Mutations in a minibinder against an Agrococcus DUF2017 domain-containing protein

The target was a DUF2017 domain-containing protein from Agrococcus.

Target sequence: MKAWRRDGDGAACAMLPEEADMLANLGRQVLGLHRAVIDHRAAADDPVMGRLYPSAYAADEDAAEFRRLASSDIAADRIRTMARMVADLESALPAEGDEADDAELLIAVDAEGADAWLRSLGEVRLVLHVRTGQDRAELTPGVTDEDIAQLRDVVDWLGFAQGTLLEALE

Starting binder sequence: RLSIEELARLLLRLLRRFGYGWRGLLFFVFFPEKVREVVEPAEDLDEEDVEEFFEEFIEEDFEEFLEEIDDFRR

Structure prediction before any mutation:
Amino acid sequence: MKAWRRDGDGAACAMLPEEADMLANLGRQVLGLHRAVIDHRAAADDPVMGRLYPSAYAADEDAAEFRRLASSDIAADRIRTMARMVADLESALPAEGDEADDAELLIAVDAEGADAWLRSLGEVRLVLHVRTGQDRAELTPGVTDEDIAQLRDVVDWLGFAQGTLLEALE
Amino acid sequence: RLSIEELARLLLRLLRRFGYGWRGLLFFVFFPEKVREVVEPAEDLDEEDVEEFFEEFIEEDFEEFLEEIDDFRR
Repeated sequence: MKAWRRDGDGAACAMLPEEADMLANLGRQVLGLHRAVIDHRAAADDPVMGRLYPSAYAADEDAAEFRRLASSDIAADRIRTMARMVADLESALPAEGDEADDAELLIAVDAEGADAWLRSLGEVRLVLHVRTGQDRAELTPGVTDEDIAQLRDVVDWLGFAQGTLLEALE
Repeated sequence: RLSIEELARLLLRLLRRFGYGWRGLLFFVFFPEKVREVVEPAEDLDEEDVEEFFEEFIEEDFEEFLEEIDDFRR
């Protein structure tokens, strides 16, 4: 992708269709994690939950359980925020079955969209950083060291996207 | 006679081959417990049965999961 630049009260960037598709899919995966919290199906010992919901999943057993029941409002807000970024990416992506060429997509967001993107990029980066830092014994069977190395490159890319957006909004 | 590790690796390779790209890898990384629930009961699967297992996995588990995460607008 090309770095974010200021555009009025918001920002604009350029990214490849495959970069936009990747980020949209990462966003959907994080939406799935927040959905599990709302549905009370999140694993209490999942390291990602302790990072996303520290008061609900990192605390002692009894107090944490009450806070997990209260996390649904927080999760709903985070879903709405992430859904904004995913929608912006989907609006920029070509329709199914076409234009899978090398042309860069132009993405522009207003001030409120830029805030949603900053929060969303931070959450995606956090989750992926935690997942790629876990021991091989804790990882899903079948995921290789090469896969993890590739995903760590994606974490660096997310850092670039987040950092340049923050700078553009200074 | 596939171990859990070998079966999971083959499923991930087949997901890539059939065009699921990032979606396959991200499912394995973000939701490891769902993957374990699929592969652990099928430990020691014969290699000749892998393609049928994969087709059932796609229809019953993976595609259903993709639809769940695409329903974020509701």

All structures and binding effects described here were predicted by computation, and none is an experimental finding.

Trial 1. Glu5Gly + Arg16Tyr + Phe27Ile + Phe31Met changed the binder's first two helices and the following loop. Glu5 had touched target Pro141 and hydrogen-bonded to the Gly142 backbone, while Arg16 formed a salt bridge with target Asp147. Phe27 grazed target Gln29, and Phe31 lay against target Gln29, Gly32 and Leu33. Computed binding went down, so the starting design remained the parent sequence. The new residues made little contact, and binder Val29 and Phe30 lost their backbone hydrogen bonds to target Arg131. Any of these losses could have contributed.

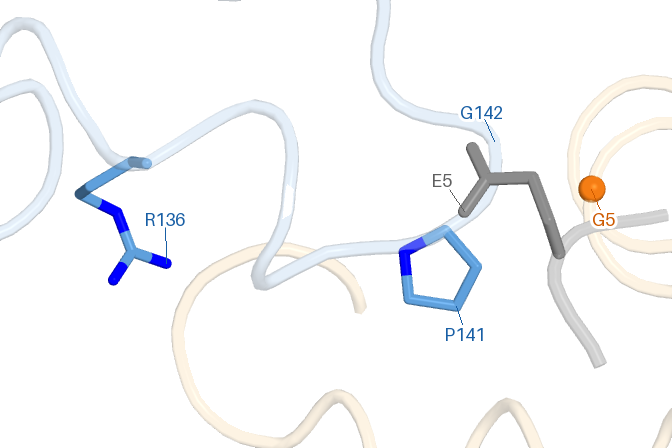
Glu5Gly near target Arg136, Pro141 and Gly142, with the old side chain gray, the new one orange and target residues blue. Each close-up shows one of several predicted models, with close polar atoms joined by dashes; the description keeps to bonds found in a majority of the models.

Trial 2. Ala8Gly + Pro32Arg replaced binder residues in helices 1 and 3 that rested on target Pro141 and Thr140, respectively. The variant was a poorer predicted binder and was dropped. Arg32 added a hydrogen bond to the target's Glu138 backbone, but Gly8 hardly reached the target, and binder Leu25 and Val29 lost contact with target Val143. Removing a methyl group and a rigid proline may have loosened the fit.

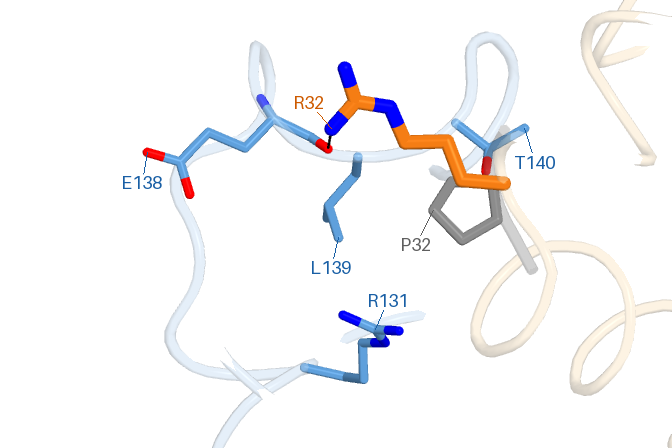
Pro32Arg beside target Arg131, Glu138, Leu139 and Thr140.

Trial 3. Leu12Gln + Phe30Arg altered binder helices 1 and 2. Leu12 had only brushed target Gly142 and Asp147, whereas Phe30 sat among target Leu26, Gln29, Val127 and Leu128, its backbone hydrogen-bonded to Arg131. Predicted binding was far weaker, and the parent sequence stayed. No reliable bound structure emerged. A charge in Phe30's largely hydrophobic pocket was a plausible cause, though Leu12Gln could also have mattered.

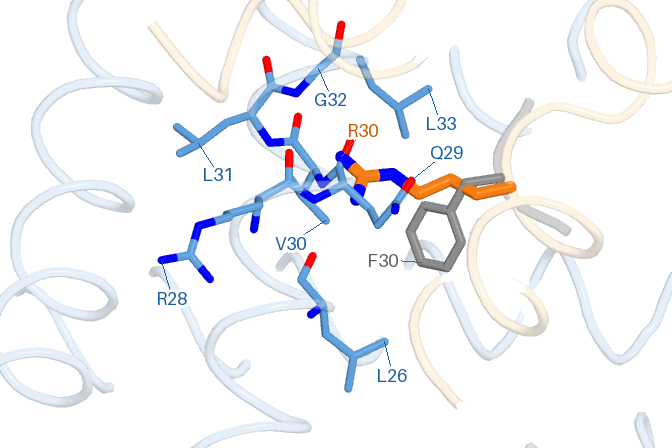
Phe30Arg, overlaid on the parent sequence's pose, near target Leu26, Gln29 and Leu33.

Trial 4. Phe28Ala shortened a residue in binder helix 2 that touched target Thr140 and Val143 and made a backbone hydrogen bond to Thr140. It outperformed the parent sequence in silico and was carried forward. Ala28 kept both interactions with Thr140, and binder Leu12 settled against target Gly142, although Glu5 and Arg36 lost hydrogen bonds. The smaller side chain may have let this target loop sit more comfortably against the binder.

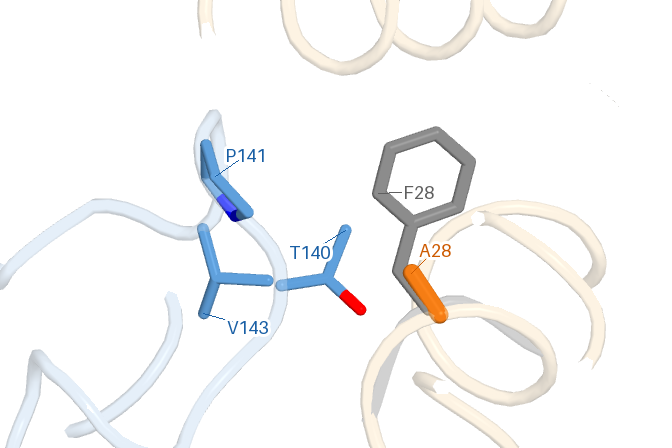
Phe28Ala next to target Thr140, Pro141 and Val143.

Trial 5. Arg9Gln + Trp22Gln put glutamines into binder helices 1 and 2. Arg9 had contacted target Pro141 and Gly142, and Trp22 had covered target Met22, Gln150, Leu151 and Val154. The pair was predicted to boost binding, and both were kept. Gln9 still touched Gly142, while Gln22 retained Met22 and gained a hydrogen bond to target Asn25. Binder Glu5 and Arg36 recovered their hydrogen bonds, though Ala28 lost its own. These polar contacts may have offset the lost aromatic surface, but neither mutation was tested alone.

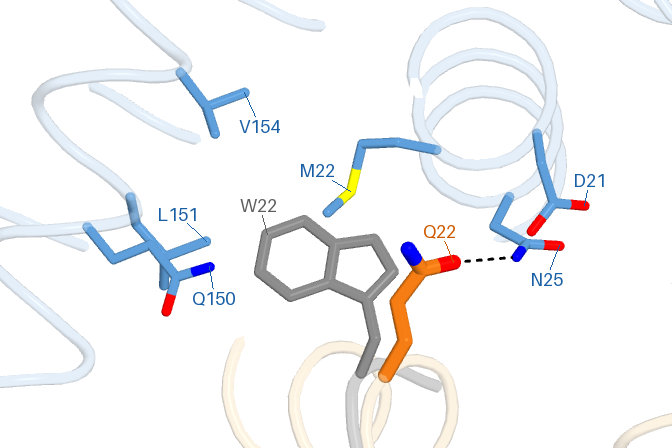
Trp22Gln with target Met22, Asn25, Gln150, Leu151 and Val154.

Trial 6. Leu12His + Gln22Tyr + Leu26Ser + Arg73Tyr spanned binder helices 1 and 2 and the tail. Leu12 had touched target Gly142 and Val143, and Gln22 target Met22 and Asn25. Binder Leu26 lay on the target's Asn25, Leu26 and Gln29, and Arg73 paired with target Glu90. Computed binding fell sharply, and the set was discarded. Yet every new residue made hydrogen bonds, and Tyr73 also reached target Arg28, Leu31, Ala83 and Val86. These gains perhaps could not replace the two leucines' hydrophobic packing.

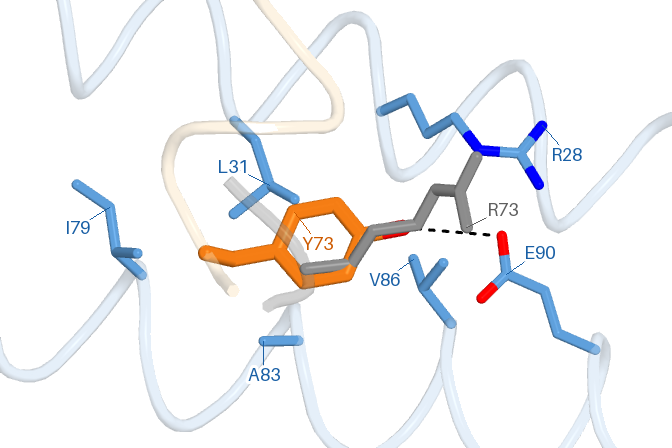
Arg73Tyr among target Arg28, Leu31, Ala83, Val86 and Glu90.

Trial 7. Arg23Thr + Phe30Asn changed binder helix 2, where Arg23 touched target Asn25 near the like-charged Arg28, and Phe30 filled its pocket, now also touching target Leu33. The variant underperformed by a wide margin in silico and was set aside. It could not be placed on the target with confidence. Any relief of charge repulsion was probably outweighed by exchanging the aromatic ring for a small polar group.

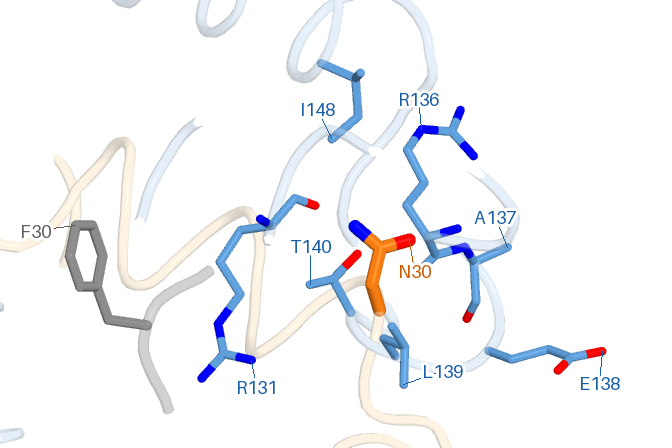
Phe30Asn, superimposed on the parent sequence's pose, with target Arg131 and Arg136 through Thr140.

Trial 8. Glu5Gln + Gln22Glu + Phe30Glu + Arg73Tyr replaced the binder's hydrogen-bonding partners for target Gly142 and Asn25, its pocket-filling ring, and the tail's partner for target Glu90. Predicted binding was much weaker, leaving the parent sequence unchanged. Again the bound arrangement was uncertain. Burying a carboxylate near target Val127 and Leu128 would be costly, consistent with the other polar replacements of Phe30, although none was isolated.

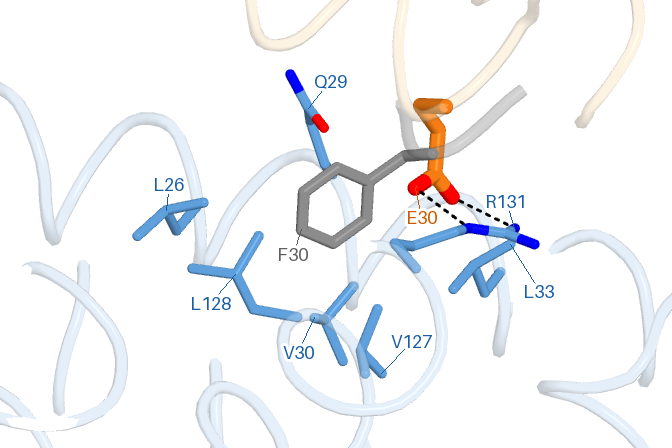
Phe30Glu with target Leu26, Gln29, Val127, Leu128 and Arg131.

Trial 9. Ala8Thr + Val29His + Arg36Phe + Ile69Lys changed one residue in each binder helix. Ala8 and Arg36 had touched target Pro141, with Arg36 also hydrogen-bonded to the Glu138 backbone. Val29 nestled against target Arg131, Val143 and Leu151, and Ile69 against target Arg28 and Gln29. This was a far poorer predicted binder and was not retained. With no dependable structure, the cause remained open, but His29 could have crowded a hydrophobic site and Lys69 could have repelled target Arg28.

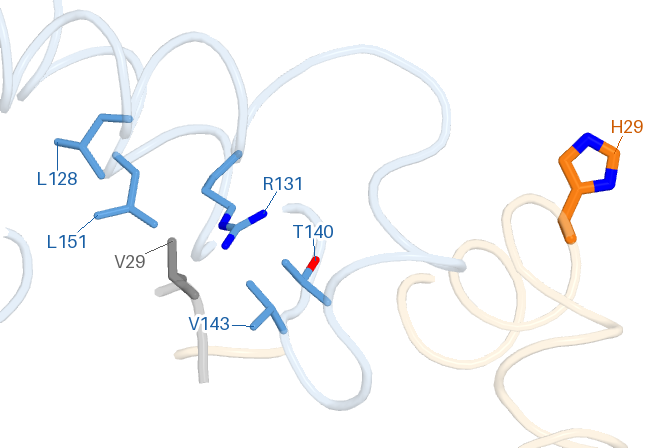
Val29His, laid onto the parent sequence's pose, near target Arg131, Val143 and Leu151.

Trial 10. Ala8Val + Phe27Met changed the binder's helix 1 contact with target Pro141 and a helix 2 residue that skimmed target Gln29. The pair was predicted to diminish binding greatly and was dropped. Val8 touched target Thr140 and Gly142 instead, binder Glu5 and Leu12 lost their interactions with Gly142, and Met27 remained peripheral. The branched valine may have shifted helix 1, or losing the ring may have disturbed the binder's own packing.

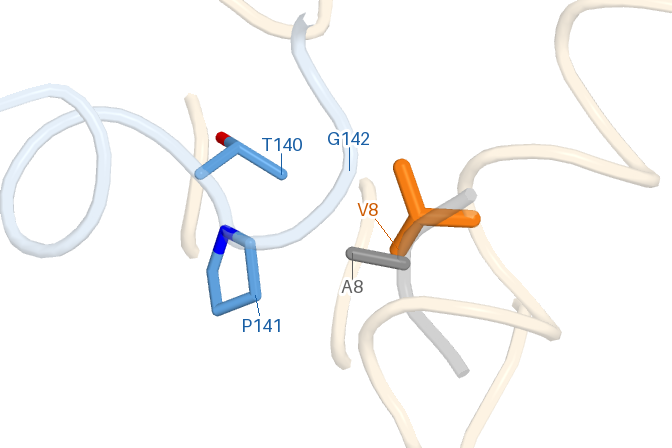
Ala8Val beside target Thr140, Pro141 and Gly142.

Trial 11. Glu47Pro + Phe65Tyr lay in binder helix 4, where Glu47 had no consistent target contact and Phe65 brushed target Gln29. Computed binding was essentially unchanged, and the parent sequence was retained. Pro47 stayed off the interface, while Tyr65 hydrogen-bonded to Gln29. That bond may merely have replaced one with water.

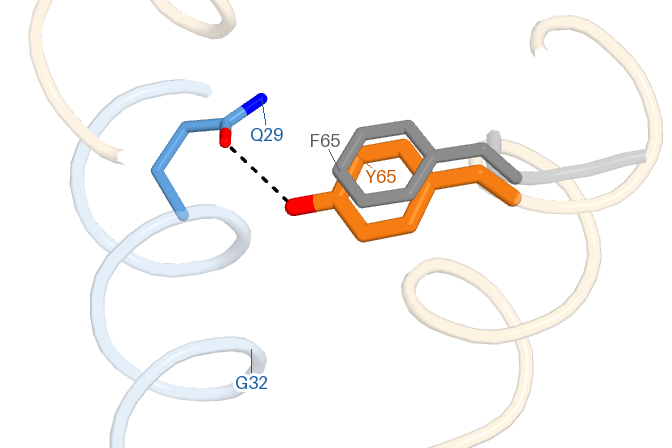
Phe65Tyr near target Gln29 and Gly32.

Trial 12. Glu47Pro + Phe53Tyr + Glu60Thr + Phe72Tyr altered three residues of binder helix 4 without regular target contacts, plus a tail residue lying on target Leu31, Gly32 and Arg35. Predicted binding was stronger, and all four entered the parent sequence. Only Tyr72 engaged the target, touching Leu31, Ala83 and Val86 and hydrogen-bonding to Glu90. A ring tipped with a hydroxyl seemed suited to this hydrophobic patch with an acidic edge, although the other mutations could have helped through the binder's fold.

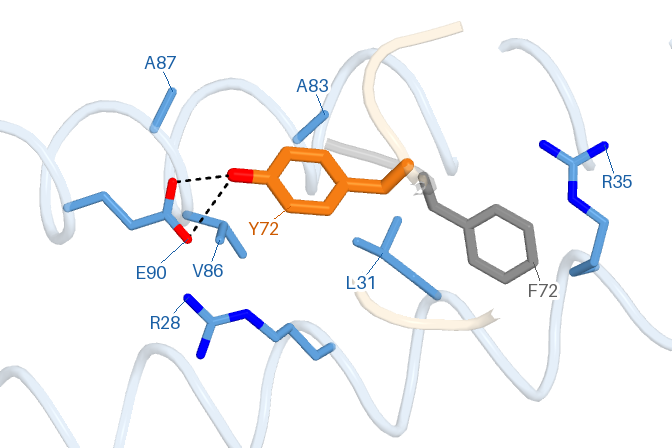
Phe72Tyr among target Leu31, Arg35, Ala83, Val86 and Glu90.

Trial 13. Leu12Phe + Leu26Asn + Val29Ile + Phe31Tyr changed binder helices 1 and 2 and the following loop. Leu12 had touched target Gly142 and Val143, and Leu26 the target's Asn25, Leu26 and Gln29. Val29 met target Arg131, Val143 and Leu151, and Phe31 target Gly32 and Leu33. Computed binding dropped steeply, and none was kept. Ile29 preserved its contacts and Tyr31 added hydrogen bonds to the target backbone, but Phe12 lost Val143 and Asn26 kept only Gln29. Binder Gln22 also lost Met22 and Asn25, suggesting a weakened hold on that target helix.

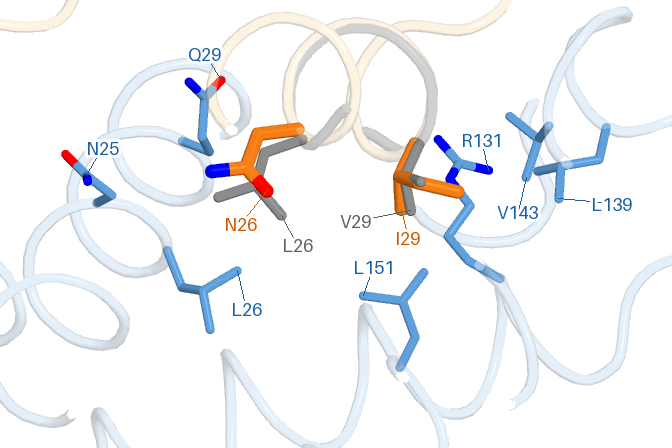
Val29Ile and Leu26Asn with target Asn25, Leu26, Gln29, Arg131, Val143 and Leu151.

Trial 14. Leu26Asn alone replaced the binder's helix 2 contact with target Asn25, Leu26 and Gln29. It underperformed in silico and was not adopted. Asn26 touched only Gln29, and binder Gln22 lost its hydrogen bond to Asn25. As with serine earlier, a small polar residue seemed unable to cover the target's leucine. The decline was smaller than in trial 13, implicating the other mutations there too.

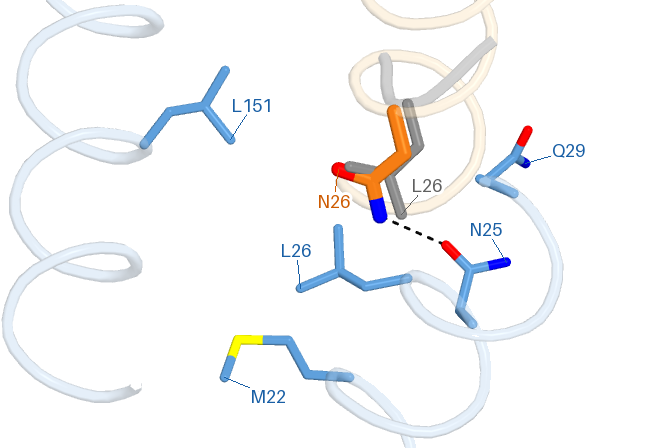
Leu26Asn beside target Met22, Asn25, Leu26 and Gln29.

Trial 15. Phe27Ile alone changed the residue in binder helix 2 that lightly touched target Gln29. The result was a much poorer predicted binder, and the parent sequence stood. Ile27 made the same marginal contact. Elsewhere, binder Arg16 gained a salt bridge to target Asp147, while Pro32 and Ile69 lost contact with target Arg131 and Arg28. Direct contacts did not explain so large a decline. The ring may have supported the binder's fold, which would also fit trials 1 and 10.

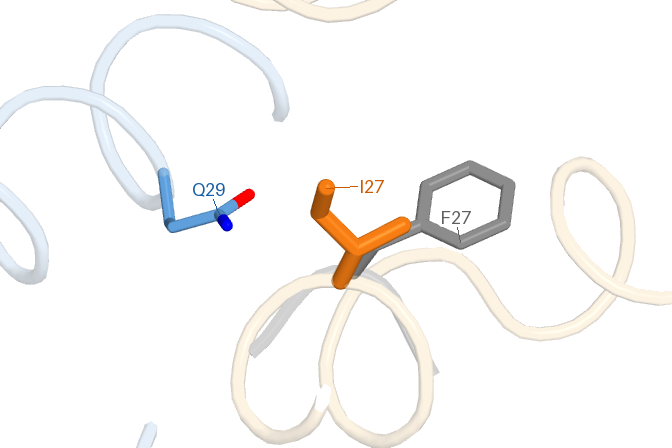
Phe27Ile near target Gln29.

The best design came from trial 12 and carried Arg9Gln + Trp22Gln + Phe28Ala + Glu47Pro + Phe53Tyr + Glu60Thr + Phe72Tyr. It was a far better predicted binder than the starting design, with a confidently modelled interface.

Final binder sequence: RLSIEELAQLLLRLLRRFGYGQRGLLFAVFFPEKVREVVEPAEDLDPEDVEEYFEEFIETDFEEFLEEIDDYRR

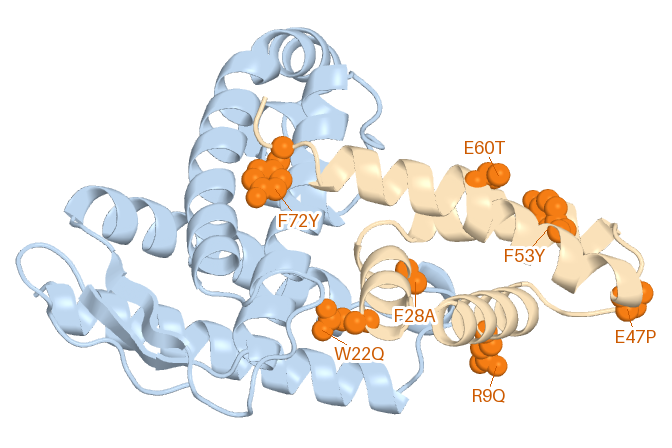
The final complex, with the target pale blue, the binder pale orange and side chains that differ from the start as orange spheres.

The predictions favored a hydrophobic center on binder helix 2: Leu26 against the target's Leu26, Val29 against target Val143 and Leu151, and Phe30 beside target Val127 and Leu128, with the backbone at 29 and 30 hydrogen-bonded to target Arg131. They also favored an aromatic Phe27 despite its scant target contact. Along the target loop from Thr140 to Val143, the best design used small alanines at binder positions 8 and 28 and leucine at 12, with Glu5 and Arg36 hydrogen-bonding to the target backbone in and beside that loop.

At the edges, the predictions favored polar glutamines at binder positions 9 and 22 and tyrosine at 72 facing target Glu90, though each arrived with other mutations. Binder Asp70 and Arg73 supplied complementary charges to target Arg28 and Glu90. The changes to avoid, on these predictions, were polar or charged residues at binder positions 26 and 30, loss of the ring at 27 and, less certainly, replacing Ala8. Added hydrogen bonds did not rescue predicted binding in variants that gave up the central hydrophobic contacts.